# Antibody Fv design review: a DUF3622 domain-containing protein

The starting design is an antibody Fv modelled against a mostly helical face of a DUF3622 domain-containing protein from Pseudomonadota.

Target: MSKTKKFSTQVLEDNGSWKAEIHRKVTAKTTTVSKAQDGFSTEQEAQDWAEAELQLFMKQLNERNKQRNQQRA

Starting design: VH: QVQLVQSGAEVKKPGASVKVSCKASGYTFTDSYMHWVRQAPGQGLEWMGYILPKSGFASYHQNFKDRVTMTRDTSISTAYMELSRLRSDDTAVYYCARNPIYSSAGGTLDIWGQGTTVTVSS VL: DIVMSQSPSSLSASVGDRVTITCKSSQSLFDSDLDLNALAWYQQKPGKSPKLLIYWADKLESGVPDRFSGSGSGTDFTLTISSLQPEDFATYYCQQFSDLPTFGQGTKLEIK

Predicted structure:
Amino acid sequence: MSKTKKFSTQVLEDNGSWKAEIHRKVTAKTTTVSKAQDGFSTEQEAQDWAEAELQLFMKQLNERNKQRNQQRA
Amino acid sequence: QVQLVQSGAEVKKPGASVKVSCKASGYTFTDSYMHWVRQAPGQGLEWMGYILPKSGFASYHQNFKDRVTMTRDTSISTAYMELSRLRSDDTAVYYCARNPIYSSAGGTLDIWGQGTTVTVSS
Amino acid sequence: DIVMSQSPSSLSASVGDRVTITCKSSQSLFDSDLDLNALAWYQQKPGKSPKLLIYWADKLESGVPDRFSGSGSGTDFTLTISSLQPEDFATYYCQQFSDLPTFGQGTKLEIK
């Protein structure tokens, strides 16, 4: 529905450290991992990284969408 | 005005450590990544790593990961890069450079500090 | 690491000349989600810090003169200065941001 739902974040604990992933929705039931980082000491570190990466990516996606709308007559 | 101001030049002996500071002003310090890039005399730019000031998380290039520590103090909007076990080939200008989180320019480095010259000699 | 190779390493040119500098990456810089190439160009004058000129391969940073332009895709990219000015004599670096940043070795542009 919303374009913001195509990309999401996930934070996972793995043996006392944390991993962050940026997910892209491919179909209604499938996603792929677009970007990942491990080695975080805390869940909050991982969440902060994921949020920053998602914001950076979403800003660029919105700019691309504006350019495509301008090209349509 | 957005500005990154770095600490002054340093002269060090091999085996010592150096800690370079980078004070940010004119923007919200925690709304960006801070990168460190160095440049040896007459050479190109070499990426060392970044820190995310919001959390303090840092990621380092493999060549530096066991000698470099990147930290920050959000209360004074300042990032730090410390390089230990200095060698003569660590002689370079060290730059901080920001990548804003809300950037339409992707992972680019839009504002750079003035550079800090570190000289390592016996 | 993605290796960035610039060509030429140096060149001499006169004011008013059209100059092209190329940059090749060891892997494609194309982002299929964004339909953009993760490539930037920087200008560095002697004793100064680098300055961002071009982002996403062909987009001009604010305040940069429009005689600068970028083009290319995938692995092959070009920076063009359409009519060289005295203040354009500098070293130019490409940088990829598809993965952990890496820079080209630089292209030194000198006055003839």
């Amino acid at each position: 529905m919303s374009k913001t739902k195509k990309f999401s974040t996930q934070v996972l604990e793995d043996n006392g450290s944390w991993k962050a992933e940026i997910h892209r929705k491919v179909t209604a039931k499938t996603t792929t991992v677009s970007k990942a980082q491990d080695g975080f000491s805390t869940e909050q570190e991982a969440q902060d990284w994921a949020e920053a990466e998602l914001q950076l990516f979403m800003k660029q996606l919105n700019e691309r969408n504006k350019q495509r709308n301008q090209q349509r007559a | 005005q957005v500005q990154l101001v770095q600490s002054g030049a340093e002269v060090k002996k091999p085996g010592a450590s150096v800690k370079v500071s980078c004070k940010a002003s004119g923007y919200t310090f925690t709304d960006s990544y801070m990168h460190w890039v160095r440049q040896a005399p007459g050479q190109g730019l070499e990426w060392m790593g970044y820190i995310l000031p919001k959390s303090g998380f840092a990621s380092y290039h493999q060549n530096f990961k066991d000698r470099v520590t990147m930290t920050r103090d959000t209360s004074i909007s300042t990032a730090y890069m410390e390089l230990s076990r200095l060698r003569s080939d660590d002689t370079a200008v060290y730059y901080c450079a920001r990548n804003p989180i809300y950037s339409s320019a992707g992972g680019t480095l839009d504002i750079w500090g003035q550079g800090t010259t570190v000289t390592v000699s016996s | 690491d993605i290796v960035m190779s610039q060509s030429p390493s140096s060149l001499s040119a006169s004011v008013g000349d059209r100059v092209t500098i190329t940059c090749k990456s060891s892997q494609s810089l194309f982002d299929s989600d964004l339909d953009l190439n993760a490539l930037a160009w920087y200008q560095q004058k002697p004793g100064k810090s680098p300055k961002l000129l071009i982002y996403w391969a062909d987009k001009l940073e604010s305040g940069v003169p429009d005689r600068f332009s970028g083009s290319g895709s995938g692995t092959d990219f070009t920076l063009t200065i359409s009519s060289l000015q005295p203040e354009d004599f500098a070293t130019y670096y490409c940088q990829q941001f598809s993965d952990l940043p890496t820079f080209g070795q630089g292209t030194k542009l000198e006055i003839k």

Numbering is sequential along each chain. CDR-H1 and CDR-H2 cover target Trp49, Ala52 and the surrounding acidic residues, while CDR-H3 extends past target Gln55 to Glu63. CDR-L1 rests on target Phe57 and pairs its aspartates with target Arg24, Arg64 and Arg68. All structures and effects here are computed predictions; nothing was measured.

1. Heavy p.Tyr33Arg with light p.Asp31Ile/p.Asp33Glu leaves predicted binding about unchanged from the start, which serves as the reference until a mutant betters it. Heavy Arg33 replaces tyrosine's hydrogen bond to target Glu53 with a salt bridge, and light Glu33 keeps the bridge to target Arg24. Light Ile31 makes no lasting contact. Gains and losses elsewhere may cancel.

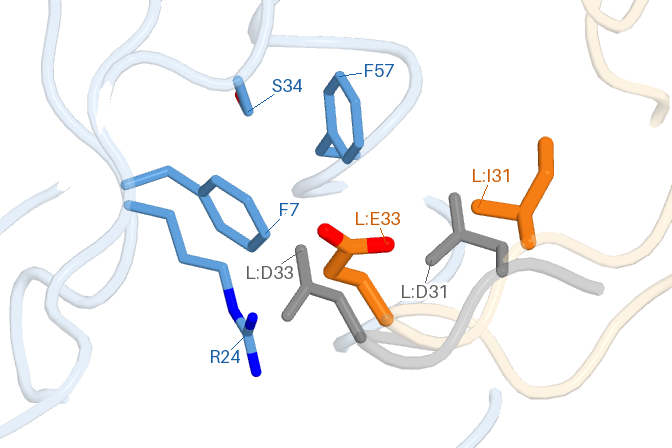
Light p.Asp31Ile/p.Asp33Glu, with old side chains gray, new ones orange, and target Phe7, Arg24 and Phe57 blue. These views use one predicted model apiece and draw its polar contacts as dashes; the text follows the consensus of the predictions, so the two can differ.

2. For heavy p.Asn99Glu/p.Ala105Pro/p.Asp110Gln, the predicted effect is roughly neutral. Before and after, heavy positions 99 and 105 only graze target Leu56 and Gln60, and 110 has no steady partner, which probably explains the tolerance.

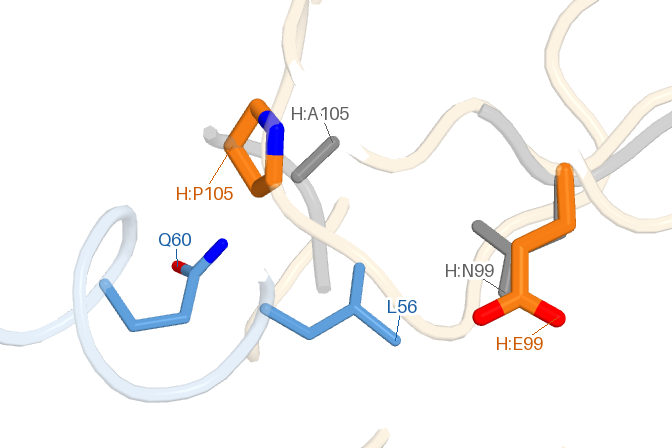
Heavy p.Asn99Glu/p.Ala105Pro beside target Leu56 and Gln60.

3. Heavy p.Lys54Arg/p.Gly106Phe with light p.Lys59Leu is predicted to weaken binding. Heavy Lys54 normally pairs with target Glu51, and light Lys59 brushes target Gln67. A ring replacing heavy Gly106 might crowd target Leu56 and Gln60, but the mutant cannot be placed reliably.

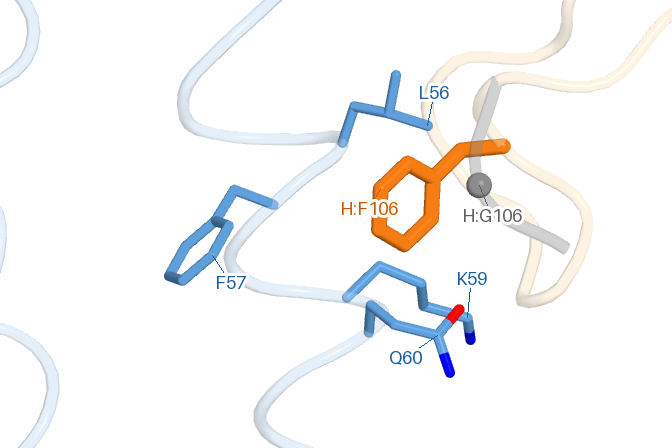
Heavy p.Gly106Phe overlaid on the reference pose, near target Leu56 and Gln60.

4. With heavy p.Lys54Gln/p.Ser55Arg and light p.Trp56Met, predicted affinity falls. The mutations remove the charge facing target Glu51 and the indole that hydrogen-bonds to target Gln60, and add bulk beside target Glu45 and Asp48. Any of these could matter, and the new pose is uncertain.

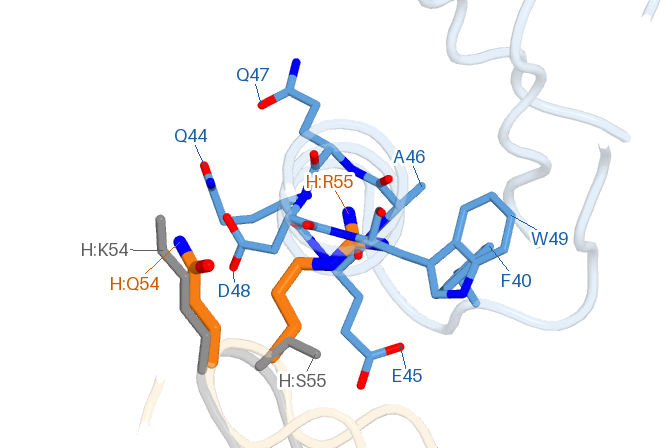
Heavy p.Lys54Gln/p.Ser55Arg overlaid on the reference pose, near target Glu45 and Asp48.

5. Heavy p.Ile101Ser/p.Ser103Ile plus light p.Asp33Gln reduces predicted binding. No dependable pose emerges. Serine would offer target Ala52 and Gln55 less packing surface than heavy Ile101, and neutral glutamine cannot keep light Asp33's salt bridge to target Arg24.

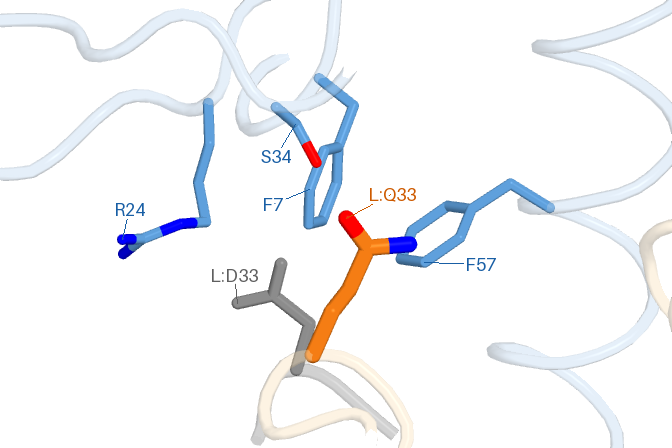
Light p.Asp33Gln overlaid on the reference pose, near target Phe7, Arg24 and Phe57.

6. Heavy p.Tyr33Val/p.Ser55Val/p.Phe57Leu has a strongly negative predicted effect. In the reference, heavy Phe57 lies against target Gln37, Phe40, Glu45 and Trp49, and heavy Tyr33 hydrogen-bonds to target Glu53. Smaller aliphatic side chains may not replace those rings, though their contacts are unresolved.

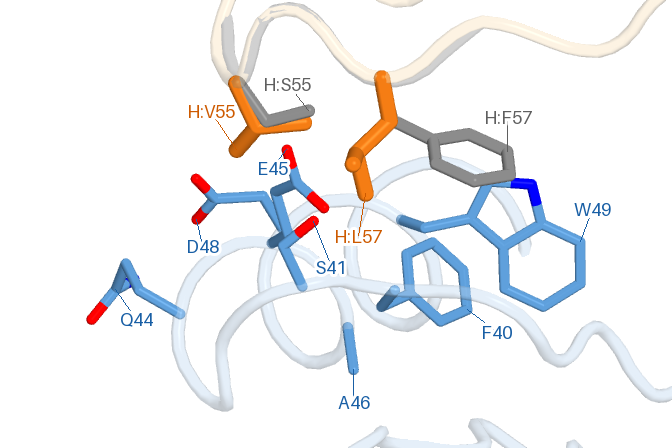
Heavy p.Ser55Val/p.Phe57Leu overlaid on the reference pose, near target Phe40, Glu45 and Trp49.

7. With heavy p.Phe57Asp/p.Tyr102Pro and light p.Asp35Ser, predicted affinity falls sharply. The model settles on no clear pose. Aspartate would bring like charge toward target Glu45, proline removes a ring from target Gln55, and serine gives up salt bridges to target Arg64 and Arg68.

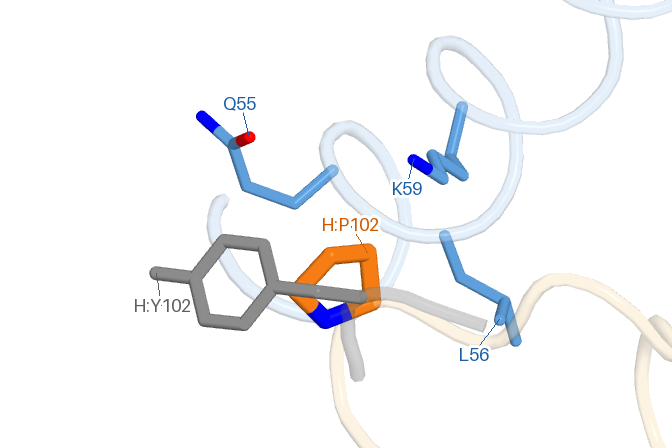
Heavy p.Tyr102Pro overlaid on the reference pose, near target Gln55, Leu56 and Lys59.

8. Heavy p.Tyr33His with light p.Asp31Leu/p.Leu34Val lowers predicted affinity. Light Leu34 ordinarily nestles against target Phe57, Gln60 and Leu61. Valine may fall short there, as histidine may of target Glu53, but the mutant's placement is too doubtful to tell.

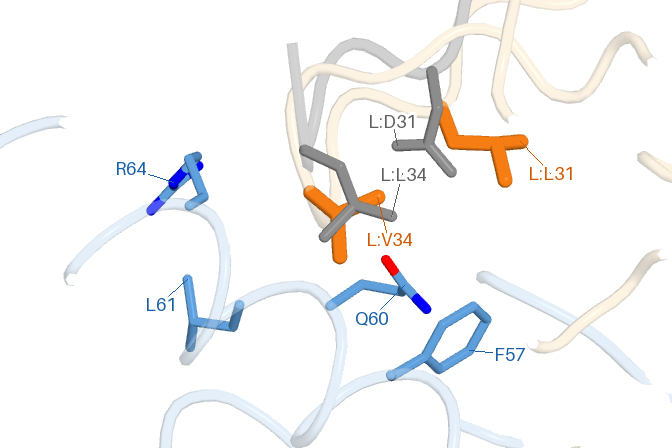
Light p.Asp31Leu/p.Leu34Val beside target Phe57, Gln60 and Leu61.

9. Heavy p.Phe57Tyr/p.Ile101Lys with light p.Leu34Trp is predicted to weaken binding greatly. All are packing positions, and no trustworthy pose remains. Tryptophan may overfill the space beside target Phe57 and Leu61, while lysine would bring charge toward nonpolar target Ala52.

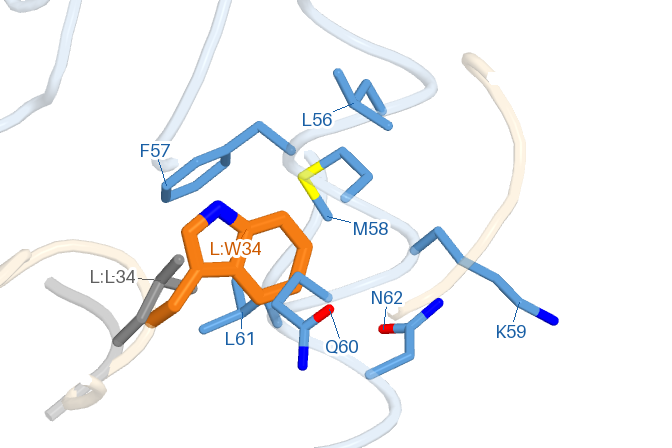
Light p.Leu34Trp overlaid on the reference pose, near target Phe57, Gln60 and Leu61.

10. Heavy p.Tyr33Leu/p.Tyr50Trp/p.Ser104Ala is predicted to strengthen binding and becomes the reference. Heavy Trp50 trades tyrosine's hydrogen bond to target Trp49 for packing against target Gln37 and Trp49. Heavy Leu33 only skims target Glu53, and heavy Ala104 keeps the backbone hydrogen bond to target Gln60. The broader indole may outweigh the lost tyrosine contacts, though its effect is not isolated.

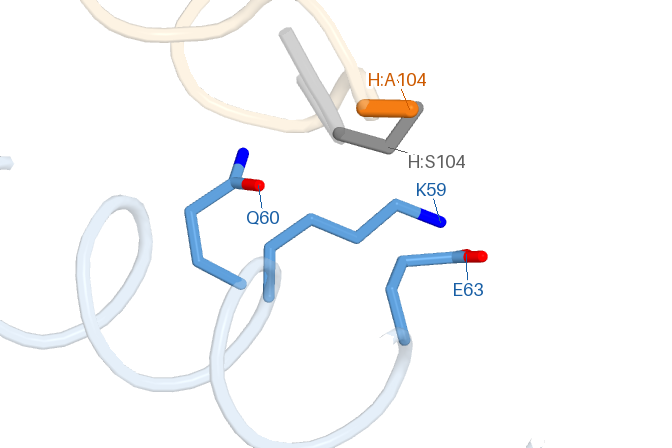
Heavy p.Ser104Ala beside target Lys59, Gln60 and Glu63.

11. For heavy p.Leu33Tyr/p.Trp50Tyr with light p.Asn37Asp, the predicted effect is negative. The restored tyrosines regain their hydrogen bonds to target Glu53 and Trp49, but the indole's packing disappears. This suggests that heavy Trp50 matters, although light Asp37, which has no steady target contact, could act indirectly.

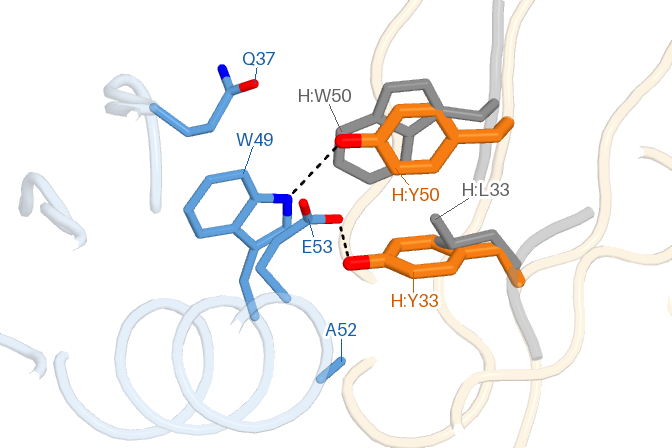
Heavy p.Leu33Tyr/p.Trp50Tyr beside target Gln37, Trp49, Ala52 and Glu53.

12. Heavy p.Leu52Phe/p.Ala105Pro with light p.Leu100Arg greatly reduces predicted binding. Heavy Leu52 fits against target Asp48 and Trp49, where phenylalanine may be too large. The proline is tolerated in mutant 2, and light Leu100 has no regular target partner. Without a reliable pose, the cause stays open.

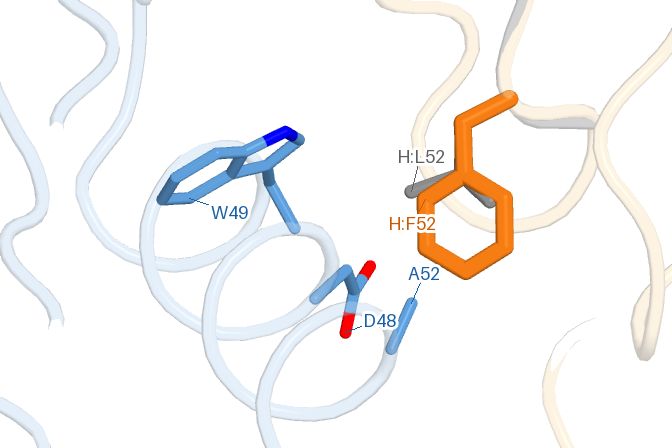
Heavy p.Leu52Phe overlaid on the reference pose, near target Asp48, Trp49 and Ala52.

13. With heavy p.Trp50Tyr/p.Asn99Lys/p.Tyr102Gly, predicted affinity falls steeply. The indole against target Gln37 and Trp49 and the ring against target Gln55 both go, while heavy position 33 remains leucine. Too little aromatic packing may be left, but the new contacts cannot be assigned.

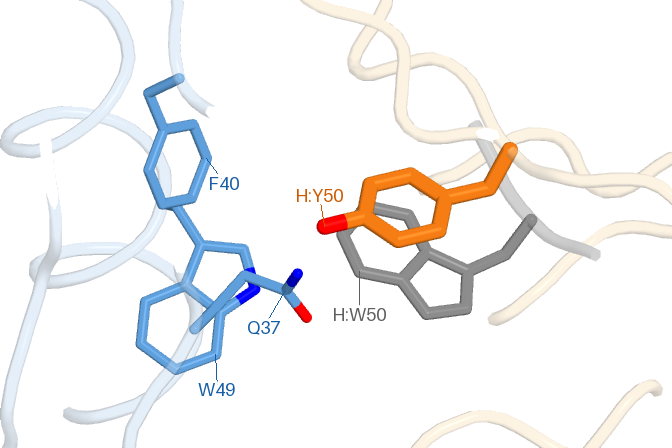
Heavy p.Trp50Tyr beside target Gln37, Phe40 and Trp49.

14. With heavy p.Leu33Tyr/p.Asn99Lys/p.Tyr102Gly, predicted affinity rises steeply, making this the reference. Heavy Tyr33 now lies against target Trp49 and Ala52 and hydrogen-bonds to target Glu53. Heavy Lys99 approaches that glutamate without forming a salt bridge, and heavy Gly102 gives up the packing on target Gln55. Mutant 13 shares those two mutations, so the gap between the mutants comes from heavy Tyr33 with Trp50 versus Leu33 with Tyr50. Tyr33 and Trp50 plausibly work together around target Trp49.

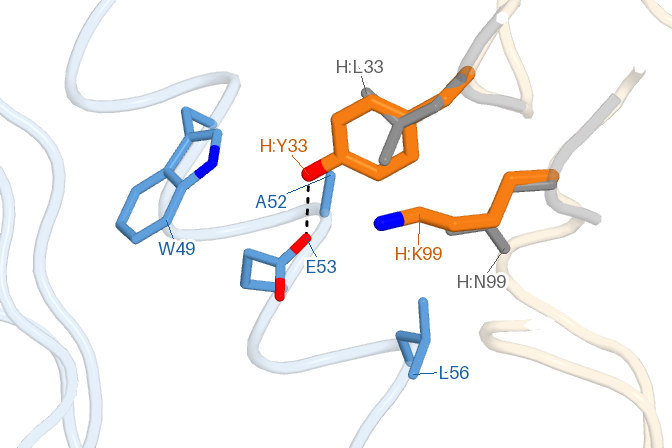
Heavy p.Leu33Tyr/p.Asn99Lys beside target Trp49, Ala52, Glu53 and Leu56.

15. Heavy p.Ser59Asp/p.Ala104Leu with light p.Leu34Ile reduces predicted binding. Heavy Asp59 gains a hydrogen bond to target Gln37, heavy Leu104 adds packing against target Lys59, and light Ile34 keeps leucine's partners. Light Trp56 loses its hydrogen bond to target Gln60, but otherwise the contacts do not explain the decline.

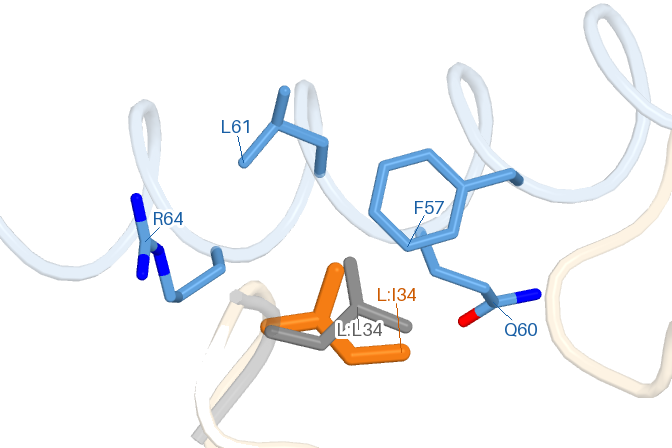
Light p.Leu34Ile beside target Phe57, Gln60 and Leu61.

16. For heavy p.Tyr33Thr/p.Trp50Met with light p.Trp56Ser, the predicted effect is strongly negative. Both rings against target Trp49 vanish, along with the indole on target Gln60. Lost packing and hydrogen bonds are a likely cause, though the resulting pose is unclear.

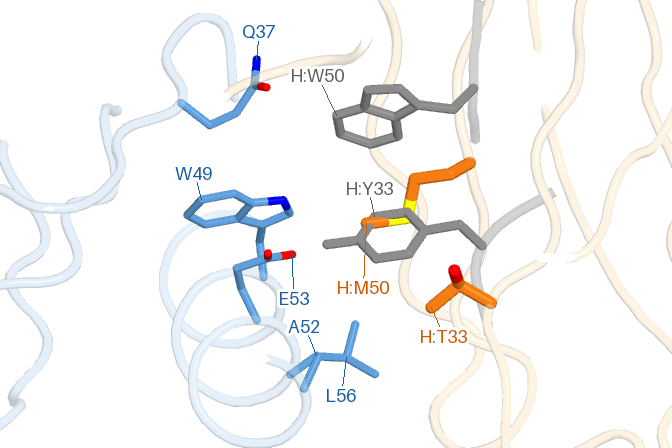
Heavy p.Tyr33Thr/p.Trp50Met beside target Trp49, Ala52 and Glu53.

The best design overall is mutant 14, with predicted binding greatly improved over the start and a confidently modelled interface. Its net mutations are heavy p.Tyr50Trp/p.Asn99Lys/p.Tyr102Gly/p.Ser104Ala.

Final design: VH: QVQLVQSGAEVKKPGASVKVSCKASGYTFTDSYMHWVRQAPGQGLEWMGWILPKSGFASYHQNFKDRVTMTRDTSISTAYMELSRLRSDDTAVYYCARKPIGSAAGGTLDIWGQGTTVTVSS VL: DIVMSQSPSSLSASVGDRVTITCKSSQSLFDSDLDLNALAWYQQKPGKSPKLLIYWADKLESGVPDRFSGSGSGTDFTLTISSLQPEDFATYYCQQFSDLPTFGQGTKLEIK

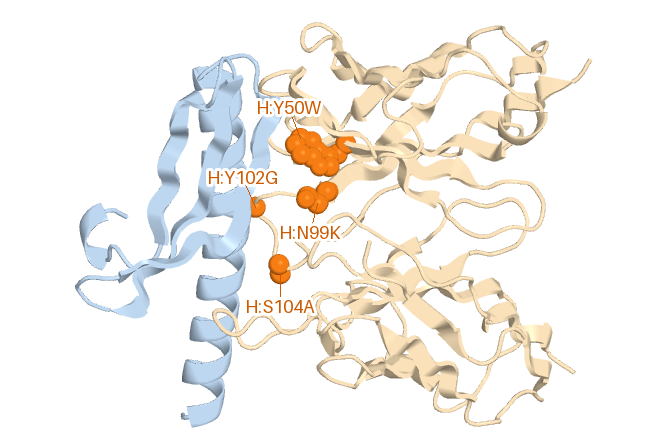
The final complex, with the target pale blue, the binder pale orange and side chains differing from the start as orange spheres.

The predictions most clearly favor aromatic packing around target Trp49, from heavy Trp50 together with heavy Tyr33, which also hydrogen-bonds to target Glu53. They appear to favor keeping hydrophobic heavy Leu52, Phe57 and Ile101, and positive heavy Lys54 opposite target Glu51. On the light chain, they point to Leu34 against target Phe57 and Leu61, Trp56 on target Gln60, and acidic residues at 33 and 35 facing the target's arginines. Heavy position 104 reaches target Gln60 through a backbone hydrogen bond and can stay small, and heavy 102 needs no ring in the final setting.

The predictions disfavor stripping the rings around target Trp49, reshaping the fitted hydrophobic residues and neutralizing the salt bridges. Because every mutant combines several mutations, each single-position preference remains an inference.